# Side-chain edits in a nanobody designed against Leptospira PilT

The target was the twitching motility protein PilT from Leptospira.

Target sequence: MKVLVDTSVWIDHLRTPDLELIELLKQGLVLQHPFVIGELSLGRIQNKSDFLNNLRQLPESKIATHKEVFQFAEIRSLASSGIGWIDAHLLASCVISRSSLFTKDKSLRRTAESLSLHVQTKS

Starting nanobody, numbered sequentially along the chain: ELQLVESGGGLVQAGGSLTVSCAASGFTFGIDAMGWSRQAPGKERELVAAIAIMNVIVYADTVKGRFTISRDNAKNTLYLQMNSLKPEDTAMYYCAAARTYGRLLDPSAYGYWGQGTQVTVSG

This is the structural model for those sequences.
């Protein structure tokens, strides 16, 4: 199953290599998302241009339309889950791409788990 | 069209070192991964090392700690430094490349192959 990786995981990986992310990359399972790339572009990252260019070469997740994300958030009652609009976009992308989400953000992880979308990784 | 040409093979004593090279020429745009495969007489072809975007490097367990893969983008050249060579490392070594990101140690992920260079390790 393909895995969409959010901003929190990429930032953590740049500080300390994440073994689970590396294993997913070895298996060719990692998807990128333009909104995650956009968030990373606004951060302070060493060798940012090269890093972002490499991210863009990973397979791209399907991107939900604005209307699709509104419907998704309503149907799944996301309003009180403590996640932002970008997070809702990532979850919707996981649904239409039939992928899991890999995140280290607590609210997003809890929401993804409740939707059965969070990646199951070994230790 | 992308062309891969290996060089640097030869005869080396057990415990010795050897570096093989792979020159990439032609249309080199959009290469997501490159790797080294080997095939010994009577054995299946196996990927022993790969290097991909996102600074992902992977080794087969049989060569980990002894072999080092690297790439010089300015020269469009892939290298495999082989240290502590053993007679069981004797094989034809092939350079491989992929324009799509897949499983890095799976030969079927690679669409482009060189003609190979022979490495022979004498005991």
């Amino acid at each position: 199953m393909k895995v969409l990786v959010d901003t929190s995981v990429w930032i953590d990986h740049l500080r300390t290599p994440d073994l689970e992310l590396i294993e997913l990359l070895k298996q060719g399972l990692v998807l990128q998302h333009p909104f995650v790339i956009g968030e990373l572009s606004l951060g302070r990252i060493q060798n940012k241009s090269d890093f972002l260019n490499n991210l863009r070469q990973l397979p791209e997740s399907k991107i939900a339309t604005h209307k699709e994300v509104f419907q998704f958030a309503e149907i799944r009652s996301l309003a009180s889950s403590g996640i932002g609009w970008i997070d809702a976009h990532l979850l919707a992308s996981c649904v239409i791409s039939r992928s899991s989400l890999f995140t280290k953000d607590k609210s997003l992880r809890r929401t993804a788990e409740s939707l059965s979308l969070h990646v199951q990784t070994k230790s | 069209e992308l062309q891969l040409v290996e060089s640097g093979g030869g005869l080396v004593q057990a415990g010795g070192s050897l570096t093989v090279s792979c020159a990439a020429s032609g249309f080199t745009f959009g290469i997501d991964a490159m790797g080294w495969s080997r095939q010994a007489p009577g054995k299946e072809r196996e990927l022993v090392a790969a290097i991909a975007i996102m600074n992902v490097i992977v080794y087969a367990d049989t060569v980990k700690g002894r072999f080092t893969i690297s790439r010089d983008n300015a020269k469009n050249t892939l290298y495999l430094q082989m240290n502590s060579l053993k007679p069981e490392d004797t094989a034809m070594y092939y350079c491989a490349a992929a324009r799509t990101y897949g499983r890095l140690l799976d030969p079927s992920a690679y669409g482009y192959w060189g003609q190979g260079t022979q490495v022979t390790v004498s005991g």

All structures and binding outcomes described here came from computation, and none was measured.

## G102Y

The first edit replaced Gly102, in the binder's CDR3, with tyrosine. The starting design had no reliable pose on the target, so the glycine had no assignable contacts. The model output for G102Y was impaired binding. The variant also lacked a reliable pose, leaving no contacts to explain the result, and the start remained the parent sequence.

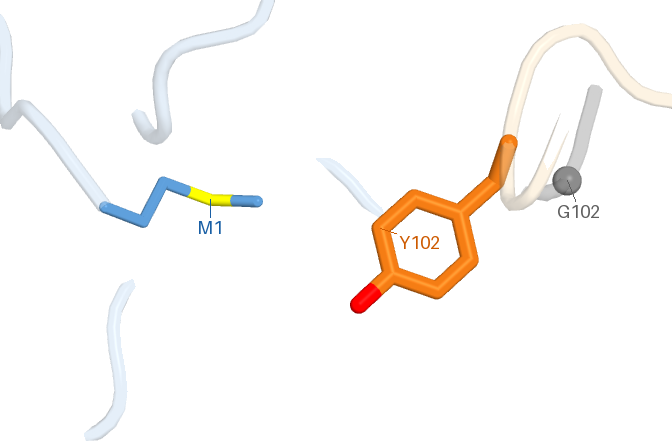
G102Y near target Met1, with the old binder laid onto the new pose; the old side chain is gray, the new one orange and target residues blue. Here and below, any dashes link polar atoms that lie close in one sampled model; some don't hold up in repeat predictions, and the text doesn't count them.

## I53V

Ile53, in the binder's CDR2 and likewise without known partners, was shortened to valine. Introduced into this binder, I53V was a predicted setback. The pose stayed uncertain, so the loss could not be traced to a contact, and isoleucine was retained.

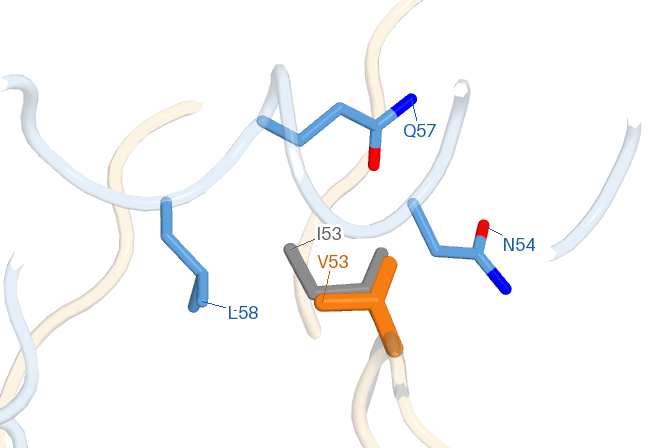
I53V with target Asn54, Gln57 and Leu58.

## G102H

Binder Gly102, still without defined contacts, was next changed to histidine. The substitution reduced predicted affinity and was dropped. No dependable pose emerged, although the loop may have needed glycine's small size or backbone freedom.

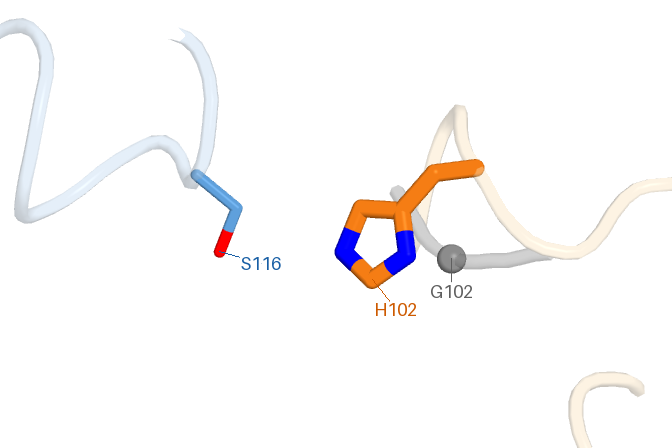
G102H near target Ser116, with the old binder laid onto the new pose.

## D32N

Asp32, in the binder's CDR1, had no assignable contacts either. When asparagine was tried, modelled binding rose sharply. The binder now took a well-defined pose, with Asn32 just grazing target Gln57. So light a contact hardly explained the gain; removing a negative charge at the edge of the interface may have mattered more. This variant became the parent sequence.

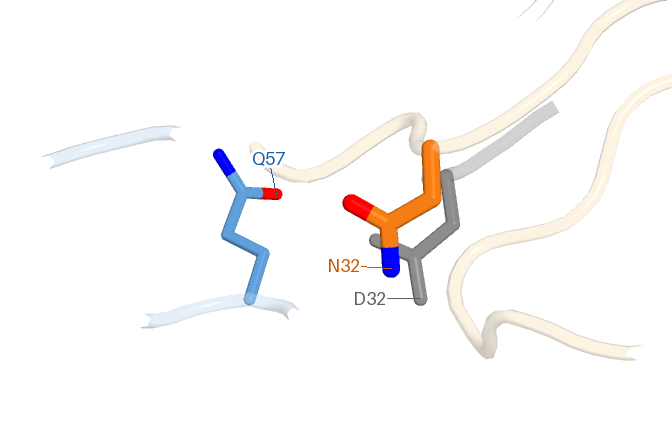
D32N with target Gln57.

## I53Y

Binder Ile53, now seen resting against Asn54 and Gln57 on a target helix, was changed to tyrosine. The model reported severely impaired binding. The variant could no longer be placed reliably, perhaps because the aromatic ring was too bulky to fit against the helix. Ile53 stayed.

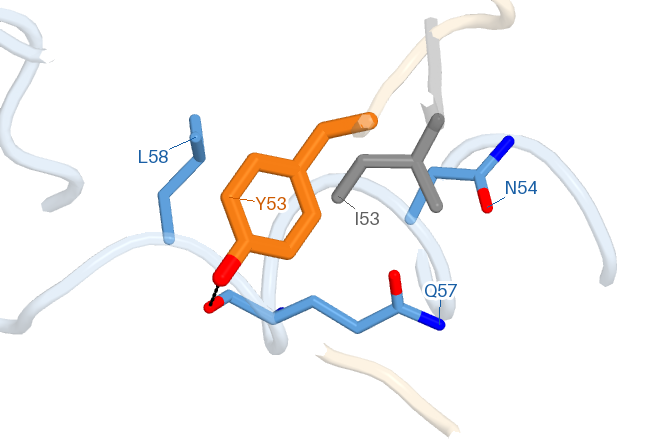
I53Y with target Asn54, Gln57 and Leu58.

## G102Q

Binder Gly102, which lightly brushed target Leu25, Lys26, Gln27 and Gly28, was replaced with glutamine. G102Q was a large setback for predicted binding and was discarded. The defined pose was lost. Since tyrosine and histidine had also fared worse than glycine, this position probably needed either flexibility or a close approach that a side chain would obstruct.

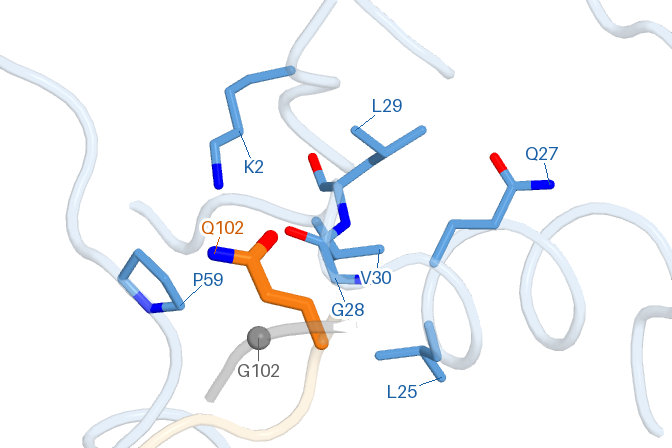
G102Q laid onto the earlier design's pose, with target residues including Leu25, Gln27, Gly28 and Leu29.

## Y101I

Tyr101, in the binder's CDR3, hydrogen-bonded to the backbone of target Leu25 and lay against Leu25, Gly28 and Leu58. Substituting isoleucine greatly reduced computed affinity. No trustworthy pose remained. Isoleucine offered neither a flat ring nor a hydroxyl, so the edit probably removed an anchor, and tyrosine was kept.

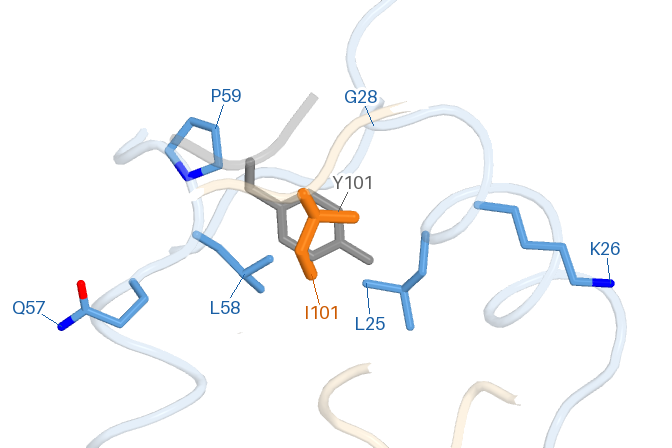
Y101I with target residues including Leu25, Gly28, Leu58 and Pro59.

## N32Q

Binder Asn32, in marginal contact with target Gln57, was lengthened to glutamine. Binding dropped, according to the model. Yet Gln32 packed against Gln57 and hydrogen-bonded to its backbone, so the contacts did not explain the loss. Ordering a longer side chain may have cost more than the new bond returned. Asn32 was retained.

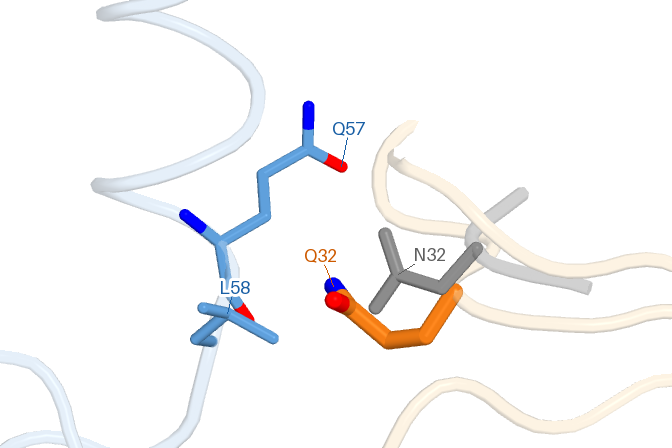
N32Q with target Gln57 and Leu58.

## I53L

Binder Ile53, lying against target Asn54 and Gln57, was exchanged for its isomer leucine. The model output was strongly impaired binding. The pose became uncertain, and the edit was dropped. With valine, tyrosine and leucine all disfavored, the site seemed to need both the length of isoleucine and its branch close to the backbone.

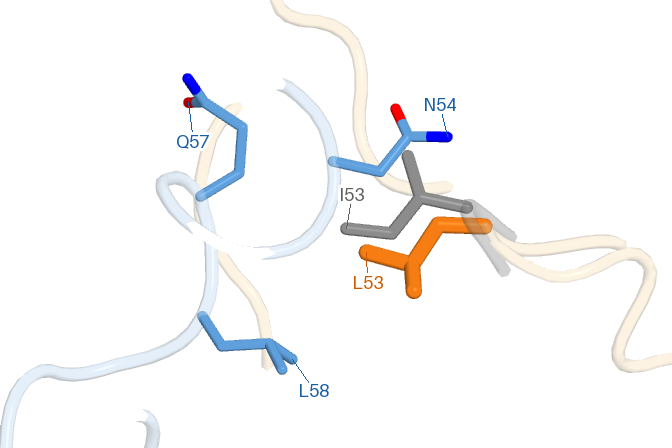
I53L with target Asn54, Gln57 and Leu58.

## M54V

Met54, in the binder's CDR2, sat against Trp10, Phe51, Asn54 and Leu55, a largely hydrophobic patch formed by target helices. Valine in its place was a setback for predicted binding. Val54 reached only Trp10 and Leu25, and binder Val56 also lost its contact with target Lys26. The shorter side chain probably left the patch underfilled, and the parent sequence was unchanged.

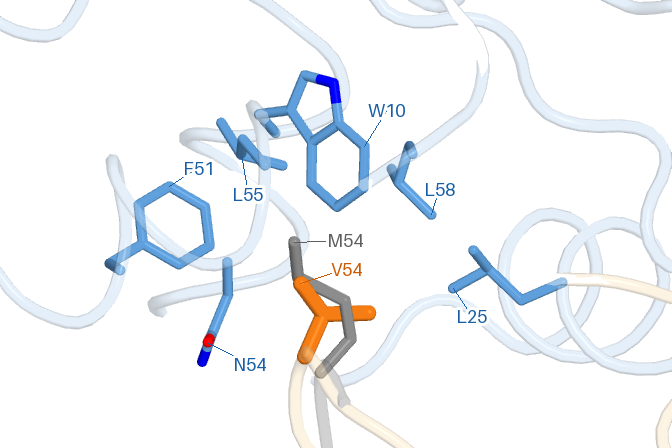
M54V with target Trp10, Leu25, Phe51, Asn54, Leu55 and Leu58.

## I57V

Ile57, in the binder's CDR2, only skimmed target Lys26. The I57V substitution greatly reduced predicted affinity and was not kept. Val57 skimmed Lys26 in the same way, so the contacts gave no explanation. An effect on the binder's own loop packing was one possibility.

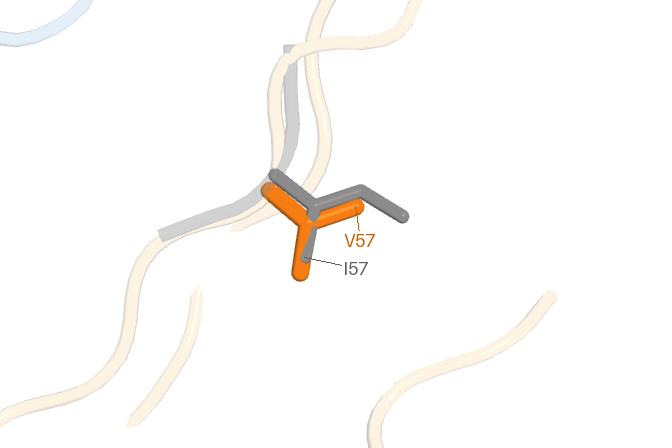
I57V, with no target residue close enough to be drawn.

## V58D

Val58, in the binder's CDR2, leaned on target Lys26. With aspartate there, binding rose in the model. Asp58 preserved the packing and added a salt bridge to Lys26, and this pairing of opposite charges was the likely source of the gain. V58D joined D32N in the parent sequence.

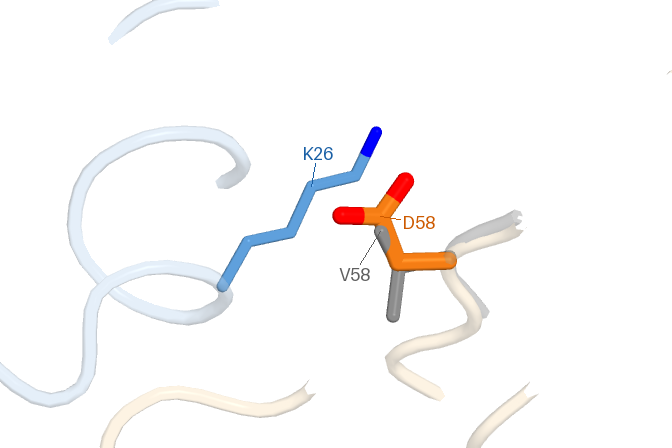
V58D with target Lys26.

## D58L

Binder Asp58, packed against and salt-bridged to target Lys26, was changed to leucine. The model returned severely impaired binding. The variant had no reliable pose. Leucine resembles aspartate in shape but carries no charge, which suggested that the ion pair mattered. Asp58 stayed.

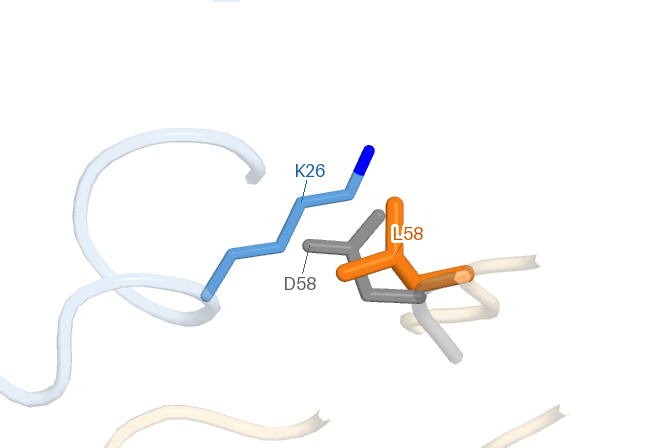
D58L with target Lys26.

## D58E

Binder Asp58, the partner of target Lys26, was next replaced with glutamate, which is one methylene longer. D58E was a major predicted setback and was discarded. Glu58 still lay against Lys26, but the salt bridge was gone. Negative charge alone was apparently insufficient: the carboxylate also had to sit at a suitable distance from the backbone.

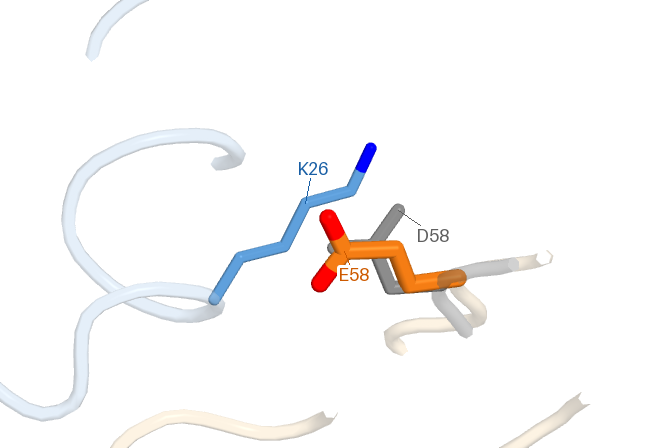
D58E with target Lys26.

## N32Y

Binder Asn32, which grazed target Gln57, was changed to tyrosine. The substitution sharply reduced computed affinity, and asparagine remained. The binder lost its defined pose. Taken with aspartate and glutamine, this result pointed to a preference for a small, uncharged side chain.

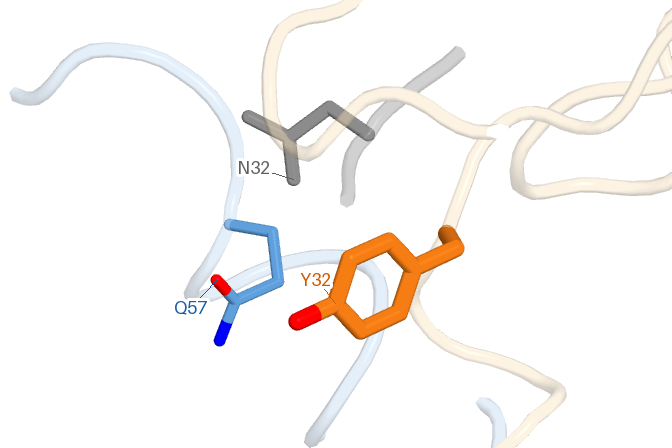
N32Y with target Gln57.

## Y101L

Leucine was tried in place of binder Tyr101, which contacted target Leu25, Gly28 and Leu58 and hydrogen-bonded to the Leu25 backbone. Modelled binding fell. Leu101 made only glancing contact with the same residues and formed no hydrogen bond. As with isoleucine, an aliphatic side chain seemed unable to replace tyrosine's reach and hydroxyl, so Tyr101 stayed.

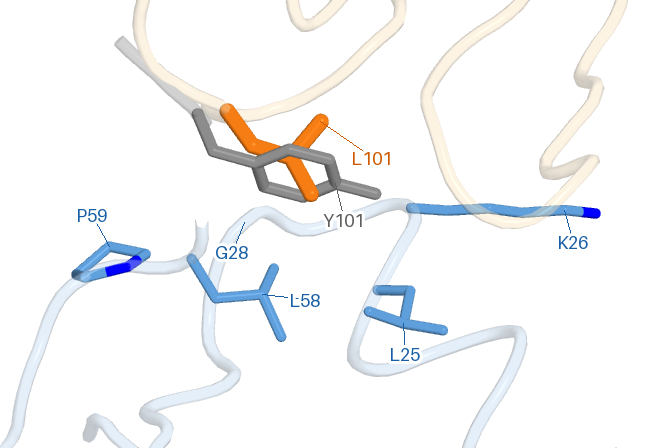
Y101L with target Leu25, Lys26, Gly28, Leu58 and Pro59.

## M54F

Binder Met54, which in the current parent sequence touched target Trp10, Asn54 and Leu55, was replaced with phenylalanine. The model output for M54F was improved binding. Phe54 kept those contacts and added Leu25, Phe51 and Leu58. A broad, rigid ring probably filled the hydrophobic patch more completely, consistent with the loss predicted for the smaller valine. The edit was carried forward.

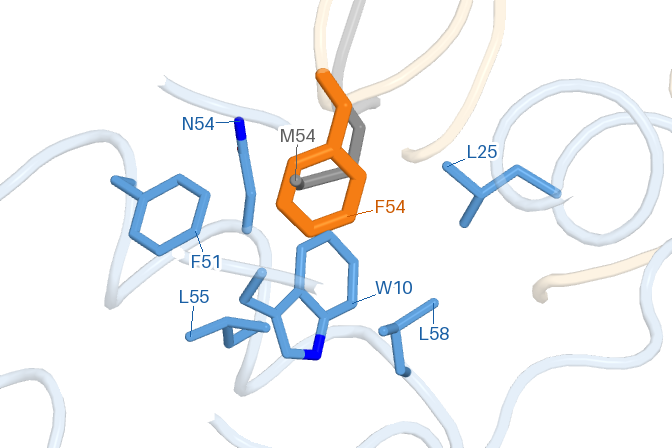
M54F with target Trp10, Leu25, Phe51, Asn54, Leu55 and Leu58.

## The resulting design

The best design combined D32N, V58D and M54F. It had a confidently modelled interface and far better predicted binding than the start.

Final sequence: ELQLVESGGGLVQAGGSLTVSCAASGFTFGINAMGWSRQAPGKERELVAAIAIFNVIDYADTVKGRFTISRDNAKNTLYLQMNSLKPEDTAMYYCAAARTYGRLLDPSAYGYWGQGTQVTVSG

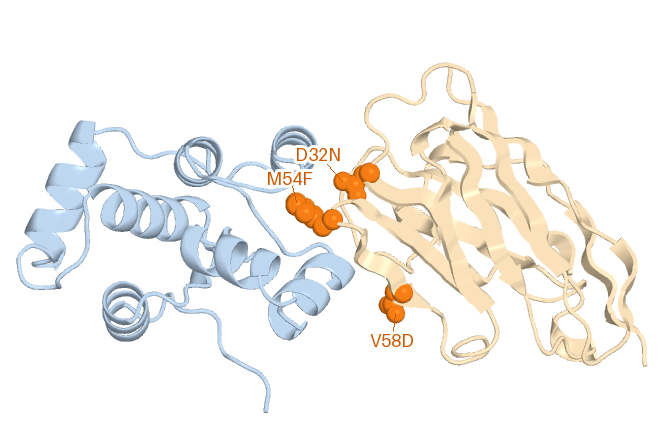
The final complex, with the target pale blue, the binder pale orange and the side chains changed by D32N, V58D and M54F as orange spheres.

## What this target wants from a binder

The predictions favored an interface carried by aromatic side chains in CDR2 and CDR3. Binder Phe54 covered the hydrophobic patch around target Trp10, Leu25, Phe51, Leu55 and Leu58. Binder Tyr101 lay against target Leu25 and the loop residues Gly28, Leu29, Val30, Leu58 and Pro59. In the final model it also hydrogen-bonded to the target backbone at Leu24, Leu25, Leu29 and Val30.

Target Lys26 was the other focus. It favored a short acidic partner, aspartate, at binder position 58. Binder Val56 and Leu104 also packed against it, with Leu104 adding a hydrogen bond between the backbones, while binder Arg103 rested on neighboring Gln27. Positions 56, 103 and 104 were never varied, so their preferences remained untested.

Elsewhere in the binder, the predictions favored isoleucine at 53 against the target helix, isoleucine at 57 despite its minimal contact, glycine at 102 and a small neutral amide at 32. They argued against a small side chain at 54, aliphatic replacements at 101, hydrophobic or longer acidic residues at 58, negative charge or extra bulk at 32, and large side chains at 102. Even conservative edits such as I53L, I57V and D58E carried large predicted costs, so side-chain length and branching appeared to matter alongside chemical class.